# Substitutions in a minibinder against an Acidisoma DNA-binding protein

The target is the DNA-binding protein in a cluster with a Type I restriction-modification system, from an Acidisoma species.

Target sequence: MLLSMARQPAYVLGRRWDILEWNRAAAAVFGDYGRLEGDARNIMHMVFANPQHRAKVVDWDTLAPIALANFRADSVRFAGDPDFERLISLLRTTSSEFETLWSRHEVSSSIAGFKRIDQPEVGRMVFEYTRLAVLDNSDLKLVIYTPMREENTAAKLDRLLQEP

Starting binder: HRLTHSELVAAVLDIVREVYPGPFRVTVEIDGDDDDDDDDDDTITIIIEMPASLAEIFAILYRIAEALRRQRRLFRHPNFQLIFKRIPAR

Here is the predicted structure of the unmutated complex.
Amino acid sequence: MLLSMARQPAYVLGRRWDILEWNRAAAAVFGDYGRLEGDARNIMHMVFANPQHRAKVVDWDTLAPIALANFRADSVRFAGDPDFERLISLLRTTSSEFETLWSRHEVSSSIAGFKRIDQPEVGRMVFEYTRLAVLDNSDLKLVIYTPMREENTAAKLDRLLQEP
Amino acid sequence: HRLTHSELVAAVLDIVREVYPGPFRVTVEIDGDDDDDDDDDDTITIIIEMPASLAEIFAILYRIAEALRRQRRLFRHPNFQLIFKRIPAR
């Protein structure tokens, strides 16, 4: 399924926002998720506890509170889940920013947003993204990024994908 | 110009019907942060329940995401969540 999105970075998230599956475009833009293990292959961990990822996110100060607010809105259905609570406990002890923002109890919901990334090889890229959820026993979310006109993002993505 | 709650729901349902011809149920939940003066901060959650396998739902999610992006008023609505839920096939 993700293969049909060759020019759109995309990934599938689990209930805790673990990254379960991703396409080549996502790895090329955001980094090789395959080298991450356990709790590190997780959106909240990447936002708050991964300095290399943080350095790429141009608007981190604005986006991190928004990402956490969306995560908290999703998390309500999983109150009491031991795996979920372990992740939260880990992040609260690992990141003072996560602890501060988590303590505010803010929630937000949006299916769309924008993200600017300073990619090491090609420079700044600008994406729109859409997040859609499927609630069932797997509780999956699909996130799809679309290059915007700004910064010639589509052409930069093509350069990254021309490999090796 | 911002869509009303009912206009937003109607536009989303038109997209879902366009992409998925089968039957589905709709639940709309409105959750206000409450300062009372502040309907614009209400969060609308639209839940679409369909009798489809997980694989079938993922097959249409991409098409729904693309259709949402083409409708800029809808795509950029700040307080809106769209959730798909499986129900058992009959």

All structures and changes in binding here are predicted, not measured.

## Mutant 1

We start with Leu61 to Val, Ala65 to His and Leu68 to Val in the binder's second helix, and Phe84 to Trp in its third strand. On the target, Leu61 rests against Leu132 and Leu142, Ala65 meets Thr130, and Leu68 grazes Ile111 and Leu132. Phe84 lies on target Val134 and pairs its backbone with Ala133 and Leu135.

The predicted consequence is greatly weakened binding, so the starting design remains the baseline. No reliable complex emerges, and we cannot assign the loss to any one substitution.

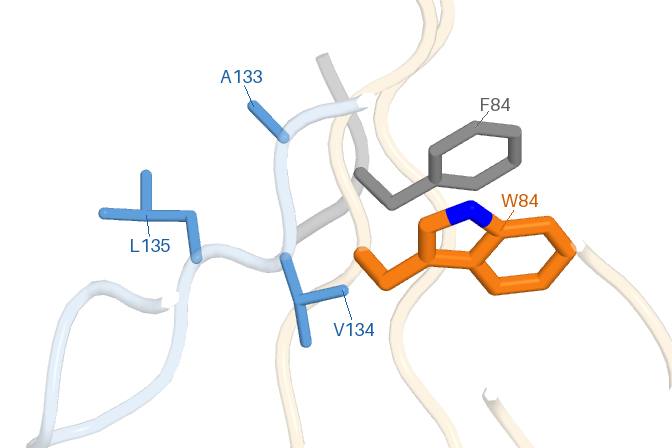
Phe84 to Trp near target Ala133, Val134 and Leu135, with the old side chain gray, the new one orange and the target's residues blue. Each close-up shows one of several predicted models, with close polar atoms joined by dashes; some don't hold up in repeat predictions, and the text doesn't count them.

## Mutant 2

Thr43 to Ile alters the binder's second strand, where the threonine only brushes target Ser109.

Modelled binding seems stronger than for the baseline, and Ile43 is carried forward. It settles against target Val107 and Ser108, probably because a larger, nonpolar side chain covers this loop better. Binder Asn79 also gains a backbone hydrogen bond to target Ser109, and binder Arg69 a salt bridge to target Glu128.

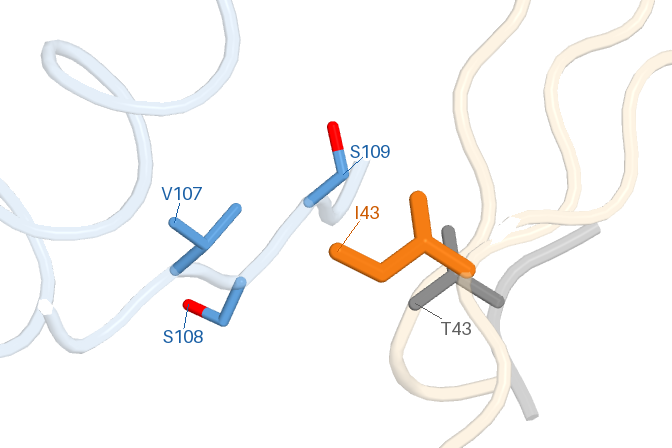
Thr43 to Ile beside target Val107, Ser108 and Ser109.

## Mutant 3

This mutant combines Ile57 to Glu and Arg69 to Leu in the second helix with Gln81 to Met and Arg86 to Leu in the third strand. Their original target partners are Val134 for Ile57, Glu128 and Thr146 for Arg69, Ser109 for Gln81, and Asp136 for Arg86.

Computed affinity turns out much lower, and the baseline stands. The binder cannot be placed with confidence. Removing both salt bridges while putting a charge beside a valine could be responsible, though these effects cannot be separated.

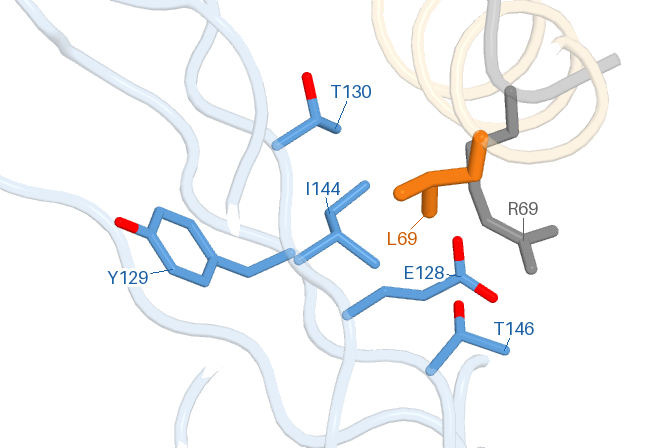
Arg69 to Leu with target Glu128, Thr130, Ile144 and Thr146.

## Mutant 4

Phe75 to Ser removes a ring in the third helix that lies across target Ala112, Glu128 and Thr130.

The prediction flags this as possibly neutral for affinity, and the baseline keeps Phe75. Serine hardly reaches the target, which suggests that the ring contributes little. Binder Arg69 also trades its salt bridge to target Glu128 for a hydrogen bond to Thr146, at no evident net cost.

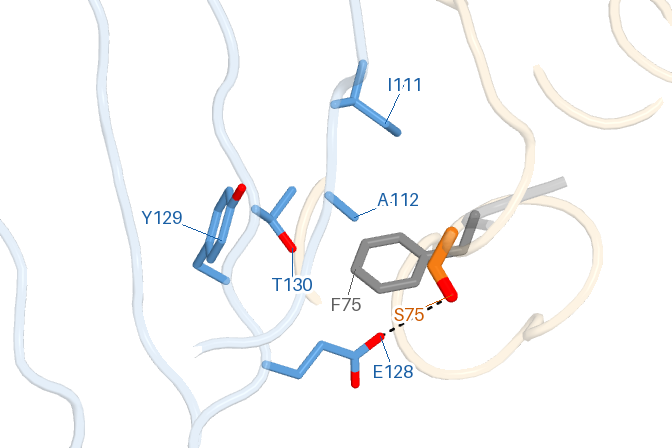
Phe75 to Ser near target Ala112, Glu128 and Thr130.

## Mutant 5

Arg69 to Ile replaces the second-helix residue that forms a salt bridge with target Glu128 and leans on Thr146.

The expected result is sharply weakened binding, so Arg69 stays. Isoleucine still touches target Glu128 but has no charge to offer it, and the Thr146 contact disappears. This polar patch probably suits a long, hydrogen-bonding side chain better than a branched hydrocarbon.

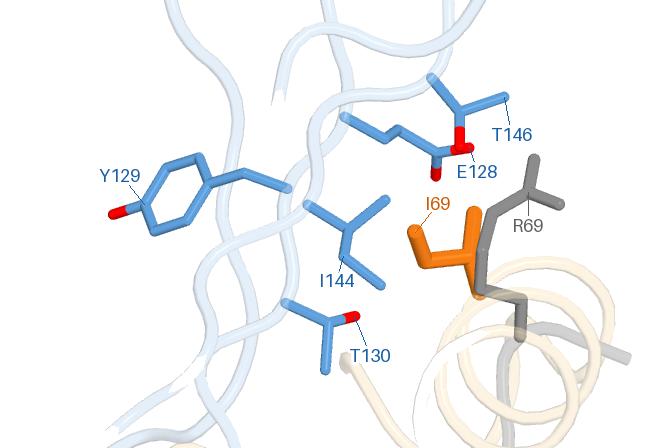
Arg69 to Ile facing target Glu128, Thr130 and Thr146.

## Mutant 6

Here Thr45 to Ser in the second strand joins Phe75 to Tyr in the third helix, with Leu82 to Val and Phe84 to Asp in the third strand. On the target side, Thr45 skims Arg77, Phe75 covers Ala112, Glu128 and Thr130, Leu82 meets Leu132, and Phe84 pairs with the backbone of Ala133 and Leu135.

Predicted binding strength seems far below that of the baseline, which is retained. There is no dependable pose to inspect, but a shorter side chain and a new charge may both suit the target's hydrophobic strand poorly.

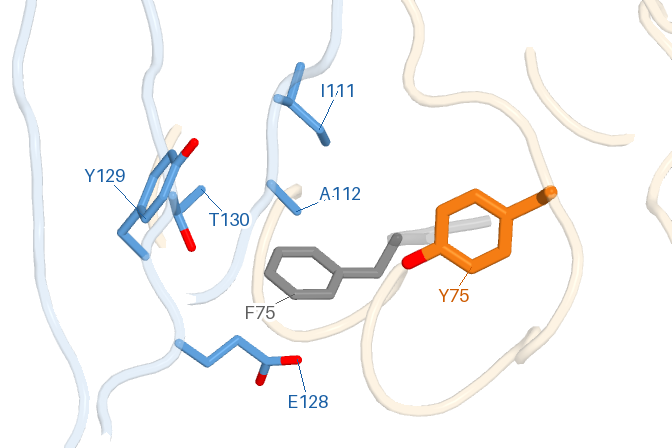
Phe75 to Tyr, laid onto the earlier design's pose, near target Ala112, Glu128 and Thr130.

## Mutant 7

Leu61 to Met changes a second-helix residue that sits against target Leu132 and Val134.

Affinity turns out higher in the calculation, and Met61 enters the baseline. It keeps both contacts and adds target Ala133 and Leu142, while binder Phe58 picks up target Val12. The longer, more flexible methionine likely fits this hydrophobic face of the sheet more closely.

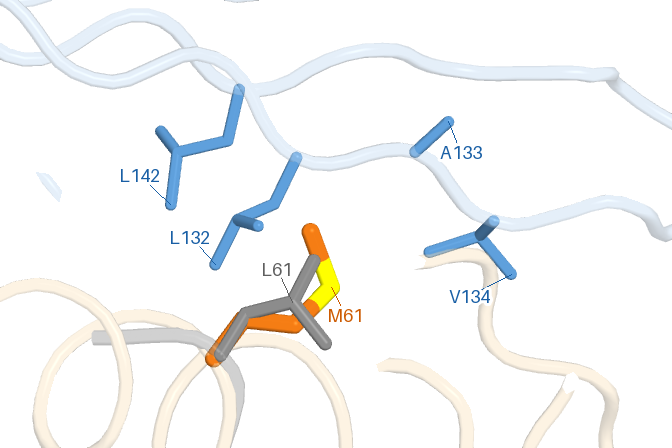
Leu61 to Met against target Leu132, Ala133, Val134 and Leu142.

## Mutant 8

The substitutions are Ile43 to Phe in the second strand, Arg76 to Asn in the third helix, and Phe84 to His and Arg86 to Leu in the third strand. Ile43 contacts target Ser108, Arg76 rests on target Phe114, Phe84 makes its backbone pairing, and Arg86 bridges to target Asp136.

The set is flagged for a possibly large loss of predicted affinity and is dropped. Phe43 shifts to target Ser109, Asn76 has no lasting contact, and Leu86 moves to target Val134. His84 preserves the backbone hydrogen bonds, so that pairing alone appears insufficient, though no single culprit is isolated.

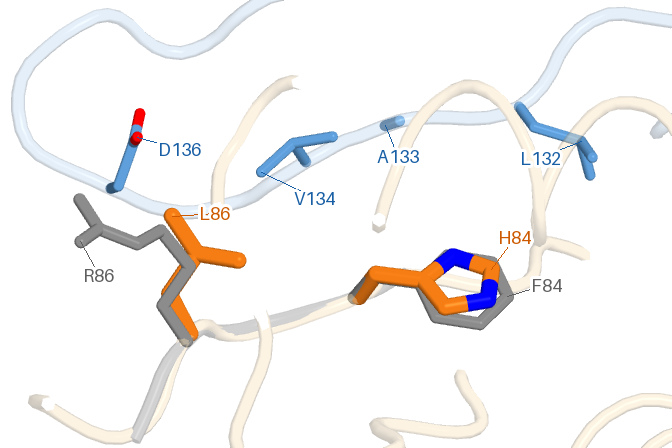
Phe84 to His and Arg86 to Leu along target Leu132, Ala133, Val134 and Asp136.

## Mutant 9

Tyr62 to Phe in the second helix comes with Ile83 to Ala in the third strand. Tyr62 touches target Met5, Gln8 and Ile144, hydrogen bonding to Gln8, while Ile83 lies on target Leu135.

The computed consequence is strengthened binding, and both substitutions are kept. Phe62 now sits among target Leu3, Ala10, Leu142 and Ile144. Ala83 meets target Ala133 and Leu135, and binder Ile47 also reaches that leucine. Losing the hydroxyl may let the ring take a more hydrophobic seat, and alanine may allow a closer approach; either could account for the gain.

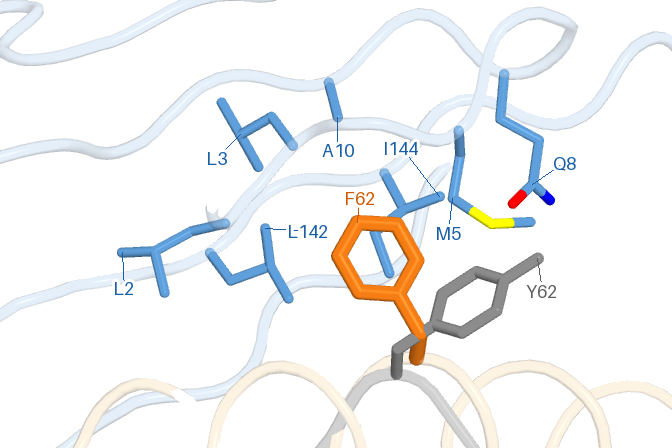
Tyr62 to Phe among target Leu3, Met5, Gln8, Ala10, Leu142 and Ile144.

## Mutant 10

Phe75 to Leu puts a smaller hydrophobic residue where the third helix contacts target Ala112, Glu128 and Thr130.

Modelled binding strength seems level with the baseline, which stays as it is. Leucine only grazes target Ala112 and Glu128. As with serine, close packing here looks dispensable.

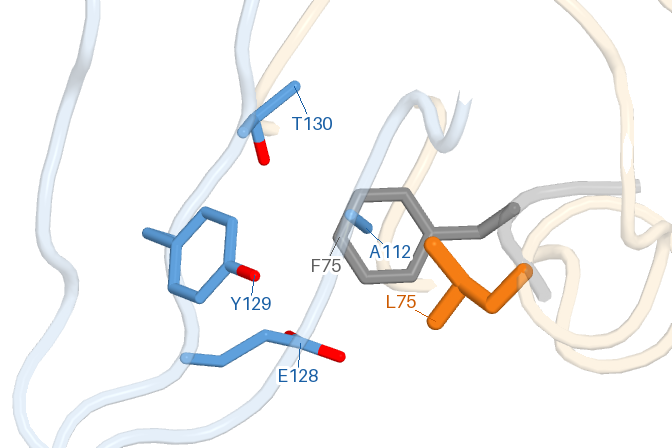
Phe75 to Leu beside target Ala112, Glu128 and Thr130.

## Mutant 11

Arg69 to Gly removes the second-helix side chain that rests on target Thr146.

Predicted affinity turns out lower, and the arginine is retained. Glycine scarcely contacts target Glu128, and binder Arg72 loses its salt bridge to that residue. Like isoleucine, glycine gives up target Thr146, suggesting that reach matters; it may also loosen the helix.

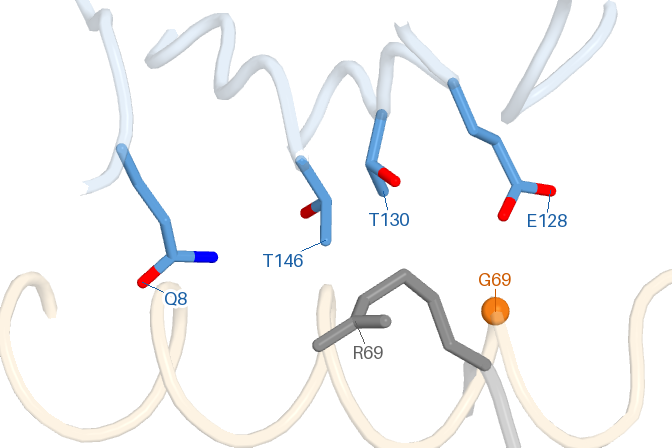
Arg69 to Gly with target Gln8, Glu128, Thr130 and Thr146.

## Mutant 12

Phe62 to Arg and Phe80 to Arg add charges to the second helix and third strand. Phe62 occupies the patch of target Leu3, Ala10, Leu142 and Ile144. Phe80 lies on target Ile111 and makes backbone hydrogen bonds to it and to Ser109.

The calculation flags a possible affinity loss, and neither is adopted. Arg62 leaves the patch for target Met5, whereas Arg80 keeps its predecessor's contacts and adds a backbone bond to target Ser110. The vacated hydrophobic patch is the likelier cause, although neither substitution is tested alone.

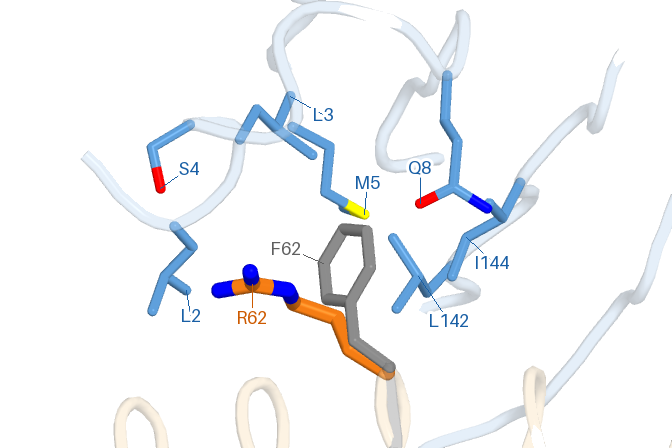
Phe62 to Arg near target Leu3, Met5, Leu142 and Ile144.

## Mutant 13

Leu68 to Asn places an amide where the second helix meets target Ile111.

Weakened binding is the predicted consequence, so Leu68 remains. Asparagine leaves target Ile111 and just brushes Glu128, while binder Phe58 and Met61 lose target Leu140 and Val134, respectively. A polar residue here probably unsettles packing along the helix.

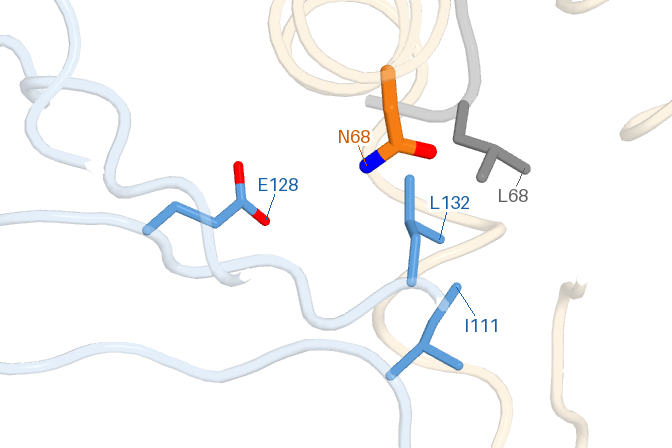
Leu68 to Asn with target Ile111, Glu128 and Leu132.

## Mutant 14

Arg86 to Phe replaces the third-strand residue that forms a salt bridge with target Asp136.

Computed binding seems weaker than for the baseline, and the substitution is not kept. Phe86 lies against target Val134 and Asp136, and binder Leu54 loses its contact with that valine. A bulky ring may be a poor trade for the charge pair because it crowds its neighbours and offers the carboxylate little.

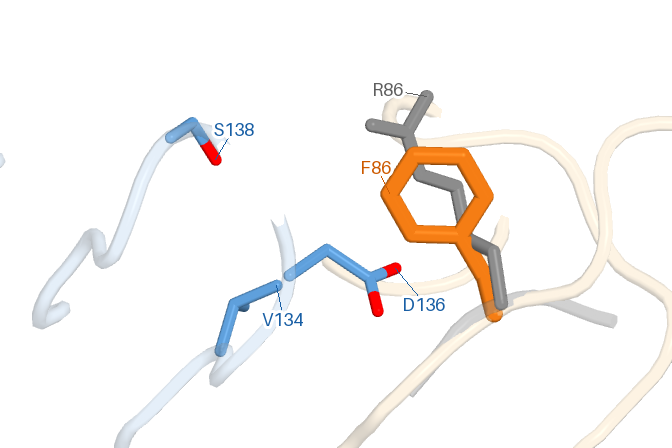
Arg86 to Phe near target Val134, Asp136 and Ser138.

## Mutant 15

Phe75 to Leu in the third helix accompanies Phe80 to Trp, Lys85 to Arg and Arg86 to Pro in the third strand. On the target, Phe75 covers Ala112, Glu128 and Thr130, Phe80 pairs with Ser109 and Ile111, Lys85 leans on Leu135, and Arg86 bridges to Asp136.

Affinity turns out higher in the prediction, and all four enter the baseline. Leu75 contacts target Ala112, and Arg85 stays on target Leu135. Trp80 rests on target Ile111 but keeps only the backbone bond to Ser109, while Pro86 touches target Asp136 without a salt bridge. These contacts do not explain the gain. Leu75 alone is about neutral, which points to the other substitutions or to the combination.

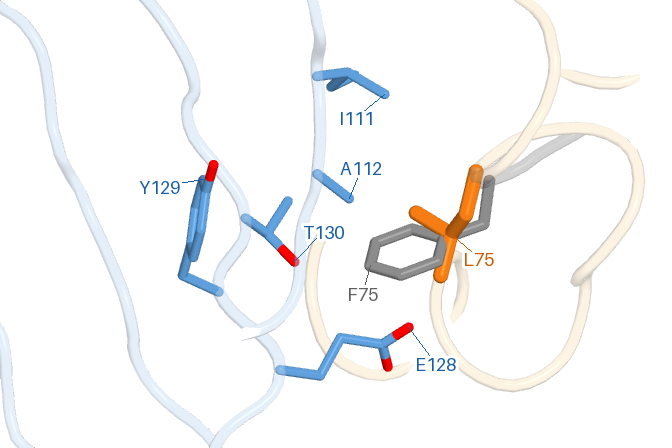
Phe75 to Leu with target Ile111, Ala112, Glu128 and Thr130.

## What the target wants from a binder

Mutant 15 is the best design overall, with a confidently modelled interface and much stronger predicted binding than the start. It carries Thr43 to Ile, Leu61 to Met, Tyr62 to Phe, Phe75 to Leu, Phe80 to Trp, Ile83 to Ala, Lys85 to Arg and Arg86 to Pro.

Final binder: HRLTHSELVAAVLDIVREVYPGPFRVTVEIDGDDDDDDDDDDIITIIIEMPASLAEIFAIMFRIAEALRRQRRLLRHPNWQLAFRPIPAR

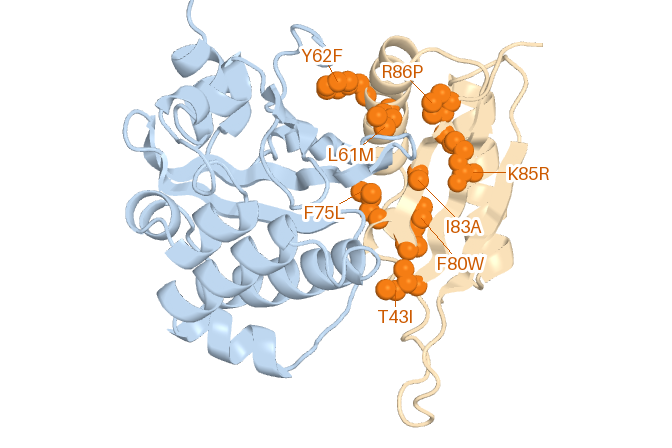
The final complex, with the target pale blue, the binder pale orange and side chains that differ from the start as orange spheres.

The predictions favor a hydrophobic helix face laid over the target's sheet and N-terminal residues. Binder Leu54, Phe58, Met61 and Phe62 together cover target Leu2, Leu3, Leu132, Val134, Leu142 and Ile144, with flexible methionine preferred to leucine at 61. Further along that helix, they favor a nonpolar residue at 68 and a long, polar arginine at 69 that reaches target Thr146.

They also favor a binder strand whose backbone pairs with target Ser109, Ala133 and Leu135, with hydrophobic residues at 80, 82 and 84, and a neighbouring Ile43 against the target's Ser108 loop. The support for binder Phe62, Trp80, Ala83, Arg85 and Pro86 comes only from combinations. Position 75 tolerates smaller residues, and the salt bridge at 86 can be given up in at least one setting.

In the binder, the predictions argue against isoleucine or glycine at 69, asparagine at 68 and phenylalanine at 86. Less certainly, because other substitutions come with them, they also argue against a charge at 57 or 62 and against replacing Phe84.